The target is a prophage protein from Enterobacterales: MKKPTQSESIAMLTTSAVQALEYSRQALAVLDMWIDTLPPDDEMESFRVAAVHSLVSQASEYLVKVREVRP

The starting antibody Fv, with heavy chain (HC) and light chain (LC) each numbered sequentially: VH: EVQLVESGGGLVQPGGSLRLSCVASGLTFSIHGMSWVRQAPGKGLEWVSAIRVLSGSTYYSDSVKGRFTISRDSSMNTLYLQMDSLRVEDTAVYFCARFRLGPAFAYYGLSAPLDYWGQGTLVTVSS VL: QSVVTQPPSVSAAPGQKVTISCSGGSFDIGRYYVSWYQQLPGTAPKLLIYDNNQRPSGIPDRFSGSKSGTSATLDITGLQTGDEADYYCGTWDRSLKLYVFGGGTKLTVL

Backbone model:
Amino acid sequence: MKKPTQSESIAMLTTSAVQALEYSRQALAVLDMWIDTLPPDDEMESFRVAAVHSLVSQASEYLVKVREVRP
Amino acid sequence: EVQLVESGGGLVQPGGSLRLSCVASGLTFSIHGMSWVRQAPGKGLEWVSAIRVLSGSTYYSDSVKGRFTISRDSSMNTLYLQMDSLRVEDTAVYFCARFRLGPAFAYYGLSAPLDYWGQGTLVTVSS
Amino acid sequence: QSVVTQPPSVSAAPGQKVTISCSGGSFDIGRYYVSWYQQLPGTAPKLLIYDNNQRPSGIPDRFSGSKSGTSATLDITGLQTGDEADYYCGTWDRSLKLYVFGGGTKLTVL
């Protein structure tokens, strides 16, 4: 079985990053709707949802960086 | 260096349409929000619309809801504002601005600092 | 439906301090992050303060922000003639699902 070249390995990693970004986008869309439907005075739940949204957004930033690597 | 450049402004009659564009260079939109903000001559800032670029969630002020549509291209470096059914009160300079993603655990969806602004494009709605 | 209010104008002599308030009326602006924007005459706004009290790179520390209960405050010390501008606060209003700017404050340096 033939080993992938460096260029082929980068393409495979980039493809995985693109798929992970799609899942992240879907999660952020759900979190956006969740934040938008919470009562303004539900402070603790607002903090929890916003914290998860921030973590997913930050992780997505790293995936964007991986996607932009060129072979 | 980061630049936001608006275009598409001009003179249009009431009831008409315009499409504004905002092109980014030196920054990515992908994990951030983008916004249109307008300023009528001699008046204060009025927020118009925003999009969370990665998720695609959109938001509109009541003054434009149903008439304006915010969108982005697939490359996520160009922002659009489709303005339909224009009224005289829509006359303003329209700015493009970026909502900054904050540090970890910042309430990004609860606070939206507009950290980069374009120079604006003038829209005049007049008969 | 909440109106974010700022004084329409403030003035002080060079070297002095001014304080500009931003209050959210019926909603608790203190629960949200507040930003401040400076707009010099004939220019686009620029971010001055974010997340209530944080300064972007390049903003001198004579600009400071704070927040209490129902209001936010921008303090400008060591006033310079180049500080003459319009100043806006802004925040995301979760109940209305929209971004809100204050009405703006014109600073005059006399």

All structures and outcomes here come from a structure prediction model rather than measurement, so real binding may differ.

The first mutant changes Y to E at HC position 108, in CDR-H3, and is predicted to be deleterious. The tyrosine only grazes target H53, yet with glutamate the model cannot place the antibody confidently. So light a contact explains little, though this spot may tolerate an acid poorly.

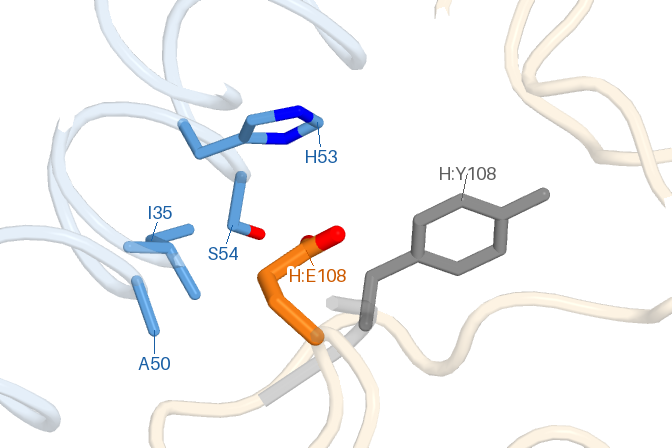
HC Y108E near target I35, A50, H53 and S54, with the old side chain gray, the new one orange and the target's residues blue. The close-ups each come from a single predicted structure, whose polar contacts are dashed; the text follows the consensus of the predictions, so the two can differ.

Changing R to H at HC position 52 and A to Q at HC position 104 is computed to be unfavorable. In CDR-H2, R52 packs against target D32 and forms a salt bridge with it, while HC A104 just brushes target S54 and Q58. No reliable pose emerges. A shorter, mostly neutral histidine would struggle to keep that bridge, but either substitution could be responsible.

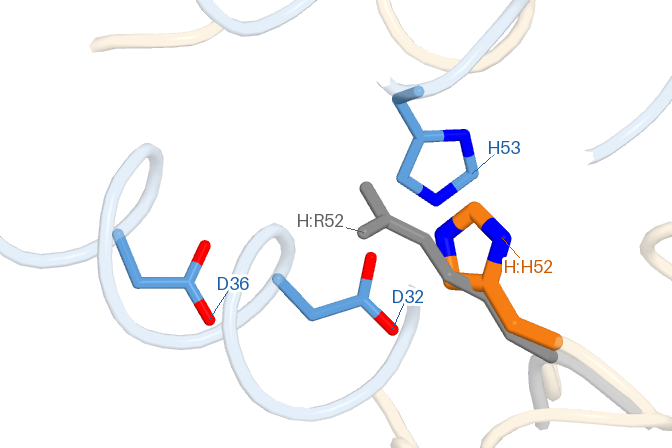
HC R52H with target D32, D36 and H53.

The next mutant combines I to T at HC position 31, S to M at HC 55, R to H at LC 31 and S to I at LC 95. It underperforms in silico, with no dependable binding mode. HC I31 ordinarily rests on target S60 and E61, and both LC residues lie by target P40. HC S55 fits against target L28 and A29 and hydrogen-bonds to D32. Methionine lacks that hydroxyl, which is one possible cause among several.

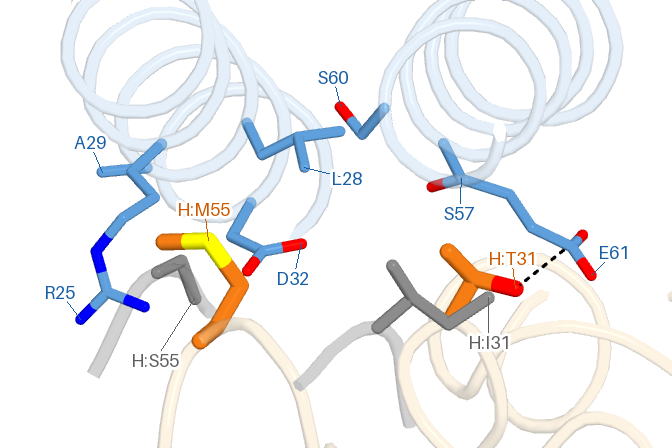
HC S55M and I31T with target R25, L28, A29, D32, S60 and E61.

A single substitution, Y to E at HC position 107, is predicted to be deleterious. This CDR-H3 tyrosine packs against target F47, and the mutant's placement is uncertain. A carboxylate beside that nonpolar ring would plausibly shed water without finding a compensating partner.

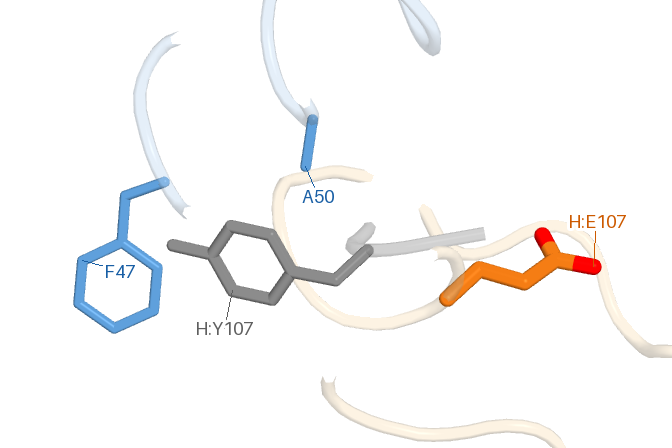
HC Y107E with target F47 and A50.

Next come L to S at HC position 54, A to G at HC 104, A to E at HC 112 and R to S at LC 31, together computed to be unfavorable. The complex is no longer modelled with confidence. HC L54 covers target R25 and L28, a job poorly suited to a small polar serine. The other original residues touch the target lightly at most, but their share cannot be separated.

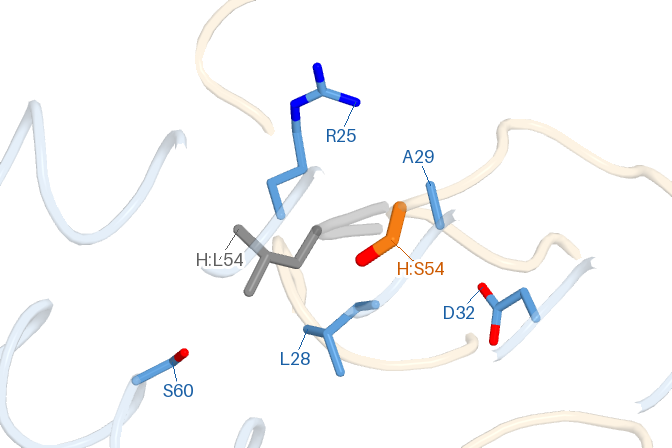
HC L54S with target R25, L28, A29, D32 and S60.

With Y to W at LC position 32 and R to F at LC position 94, the antibody underperforms in silico. LC Y32 only skims target P40, whereas R94, in CDR-L3, hydrogen-bonds to target S46 and the backbone of I35. A phenyl ring can make neither bond, which may be why no convincing pose appears, although the bulkier tryptophan could also contribute.

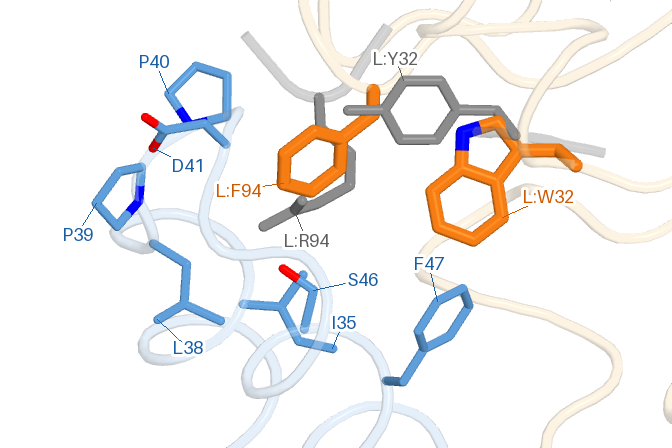
LC R94F and Y32W with target I35, L38, P40, S46 and F47.

Changing Y to S at HC position 107 is predicted to be neutral, so the starting design remains the incumbent. Serine gives up the packing on target F47 and finds no lasting partner. The ring therefore seems dispensable, and glutamate's penalty here more likely reflects its charge.

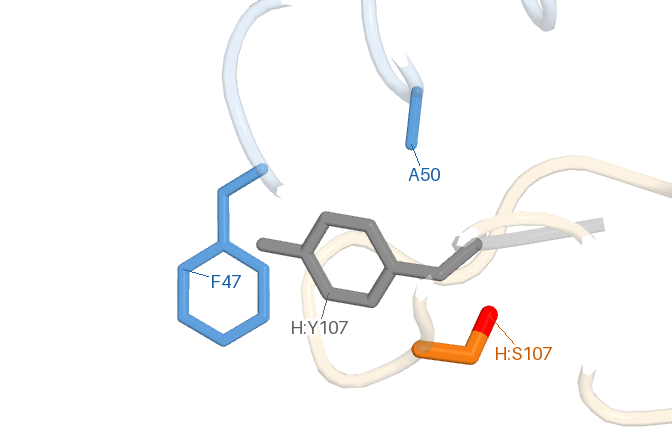
HC Y107S with target F47 and A50.

In CDR-L3, K to L at LC position 97 is computed to be favorable, and this mutant becomes the incumbent. The lysine packs on target D36 and hydrogen-bonds to its backbone, without forming a salt bridge. Leucine keeps only the packing. Perhaps that bond never repays the cost of restraining and partly desolvating a flexible, charged side chain.

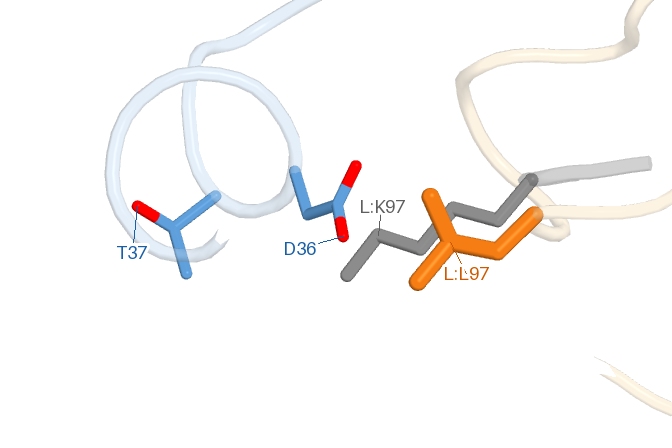
LC K97L with target D36 and T37.

On that background, L to F at HC position 101 with A to G at HC position 112 is predicted to be beneficial, and both carry forward. L101 hardly reaches target Q58, while the larger ring lies against S57 and Q58 on the target helix. Position 112 makes no persistent contact either way. The added packing is an appealing explanation, but glycine may also change how CDR-H3 bends.

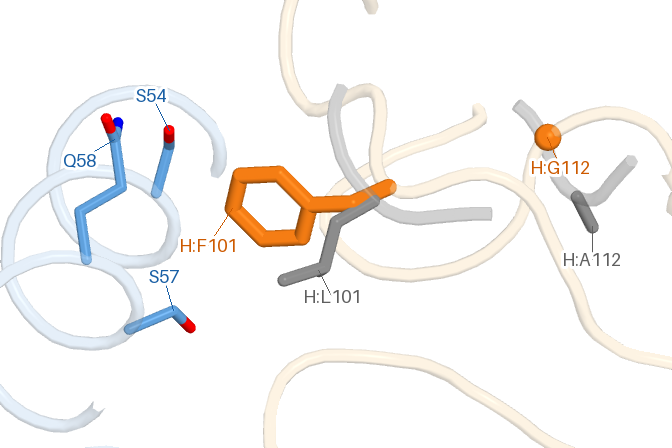
HC L101F and A112G with target S54, S57 and Q58.

Pairing G to R at HC position 109 with L to H at LC position 97 is computed to be strongly unfavorable. HC G109 sits at the edge of target I35, where arginine may not fit, and histidine replaces the leucine resting on target D36. Without a trustworthy pose, the two effects cannot be told apart.

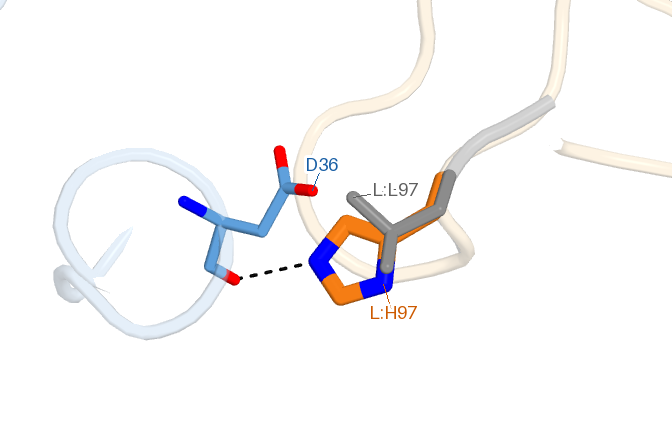
LC L97H with target D36.

A mutant with R to Y at HC position 52 and S to Y at HC position 55 underperforms in silico by a wide margin. In the incumbent, R52 forms salt bridges with target D32 and D36, and S55 hydrogen-bonds to D32 and touches L28. The tyrosines remove the positive charge and probably crowd this patch, and the model settles on no clear arrangement.

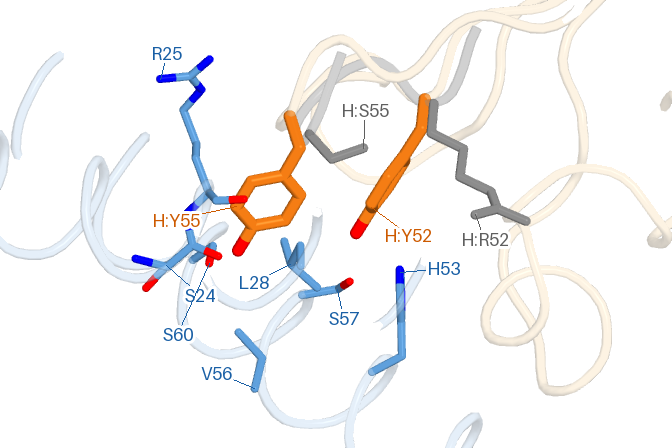
HC S55Y and R52Y, laid onto the earlier design's pose, with target S24, R25, L28, H53 and S57.

Substituting R to V at HC position 52 and P to K at HC position 103 is predicted to be severely deleterious, again leaving the pose unresolved. Valine cannot pair with target D32 or D36. HC P103 makes only glancing contact with target S54, but its rigid ring may help shape CDR-H3.

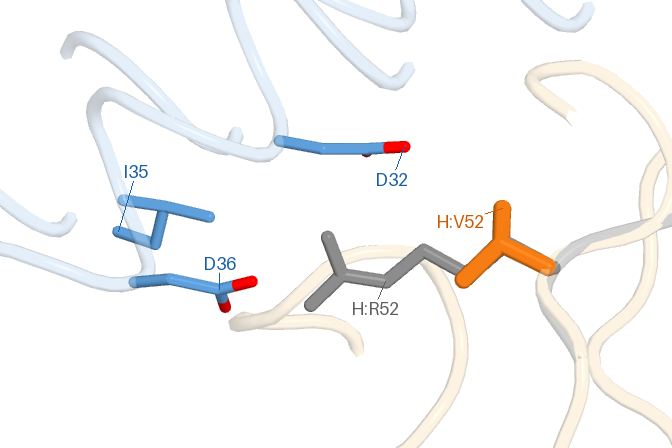
HC R52V, laid onto the earlier design's pose, with target D32, I35 and D36.

Within CDR-H3, A to V at HC position 104 plus L to H at HC position 110 is computed to be unfavorable. Valine gains packing on target A51, but histidine loses the leucine's hold on target I35 and H53. HC F101 also leaves target S57 and Q58, and LC R31 leaves target D41. The small hydrophobic gain apparently cannot offset these wider losses.

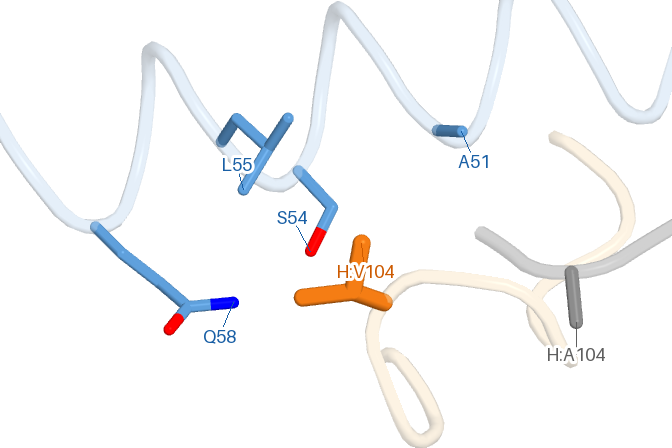
HC A104V, with the old binder laid onto the new pose, near target A51, S54, L55 and Q58.

The combination of R to K at HC position 52 and L to G at LC position 98 outperforms in silico and becomes the incumbent. Lysine keeps the packing and salt bridge with target D32 but drops the bridge to D36. Neither residue at LC 98 engages the target consistently, so contacts do not explain the gain. Still, the comparison with the histidine, tyrosine and valine mutants suggests that positive charge matters at HC 52.

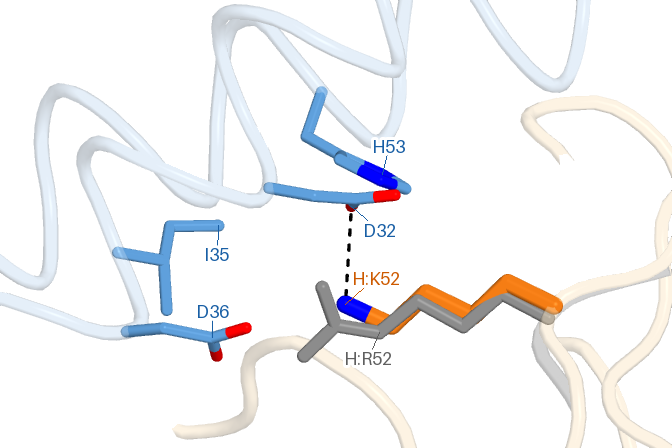
HC R52K with target D32, I35, D36 and H53.

Another mutant brings together F to Y at HC position 105, Y to A at HC 107, D to N at LC 28 and N to S at LC 53. It is predicted to be beneficial, and all are retained. HC 105 loses its contact with target F47, while alanine at HC 107 nestles against target A50 and H53, where tyrosine only brushed A50. Neither LC position holds a contact.

Elsewhere, HC L54 gains packing on target L21 and R25, and HC F101 on target E61, while LC R31 loses target D41 and LC R94 its bond to target S46. A smaller residue at HC 107 may let the antibody reseat, though no substitution is tested alone.

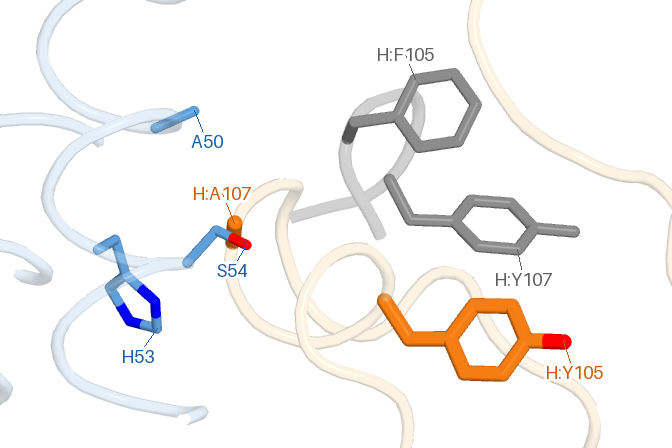
HC Y107A and F105Y, with the old binder laid onto the new pose, near target A50, H53 and S54.

In CDR-H2, Y to R at HC position 59 is computed to be highly unfavorable. Tyrosine both packs on target D36 and hydrogen-bonds to it, whereas arginine offers only a salt bridge. HC Y108 also shifts from target F47 to I35. Charge pairing seems a poor exchange here for a ring that supplies both shape and a hydroxyl.

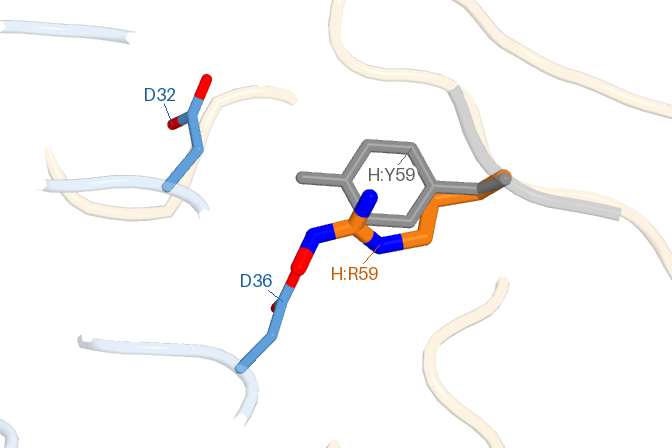
HC Y59R with target D32 and D36.

The best design carries HC R52K, L101F, F105Y, Y107A and A112G, with LC D28N, N53S, K97L and L98G. It far outperforms the start in silico, and its interface is confidently modelled: VH: EVQLVESGGGLVQPGGSLRLSCVASGLTFSIHGMSWVRQAPGKGLEWVSAIKVLSGSTYYSDSVKGRFTISRDSSMNTLYLQMDSLRVEDTAVYFCARFRFGPAYAAYGLSGPLDYWGQGTLVTVSS VL: QSVVTQPPSVSAAPGQKVTISCSGGSFNIGRYYVSWYQQLPGTAPKLLIYDNSQRPSGIPDRFSGSKSGTSATLDITGLQTGDEADYYCGTWDRSLLGYVFGGGTKLTVL

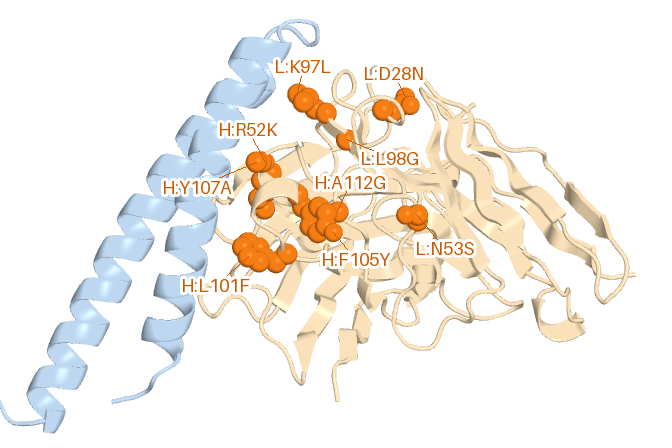
The whole final complex, with the target pale blue, the binder pale orange and side chains that differ from the start as orange spheres.

The predictions favor a binder anchored on target D32 and D36. D32 takes a positive side chain at HC 52 and serine hydroxyls at HC 55 and 57, while D36 suits tyrosine at HC 59 and leucine at LC 97. Nonpolar packing extends along the helices: HC L54 on target L21, R25 and L28, HC I31 and F101 around target E61, and HC P103 on target S54 and Q58. A small residue at HC 107 fits target A50 and H53, with HC Y108 covering target F47 and A50. Around the target's P40 loop, LC R94 and R31 donate hydrogen bonds to the backbone, and R31 also pairs with target E43.

The predictions most directly disfavor glutamate at HC 107 or 108 and arginine at HC 59. On evidence from combined substitutions only, they also argue against losing the charge at HC 52, enlarging HC 55 or 109, making HC 54 or 110 polar, and removing the hydrogen-bond donor at LC 94.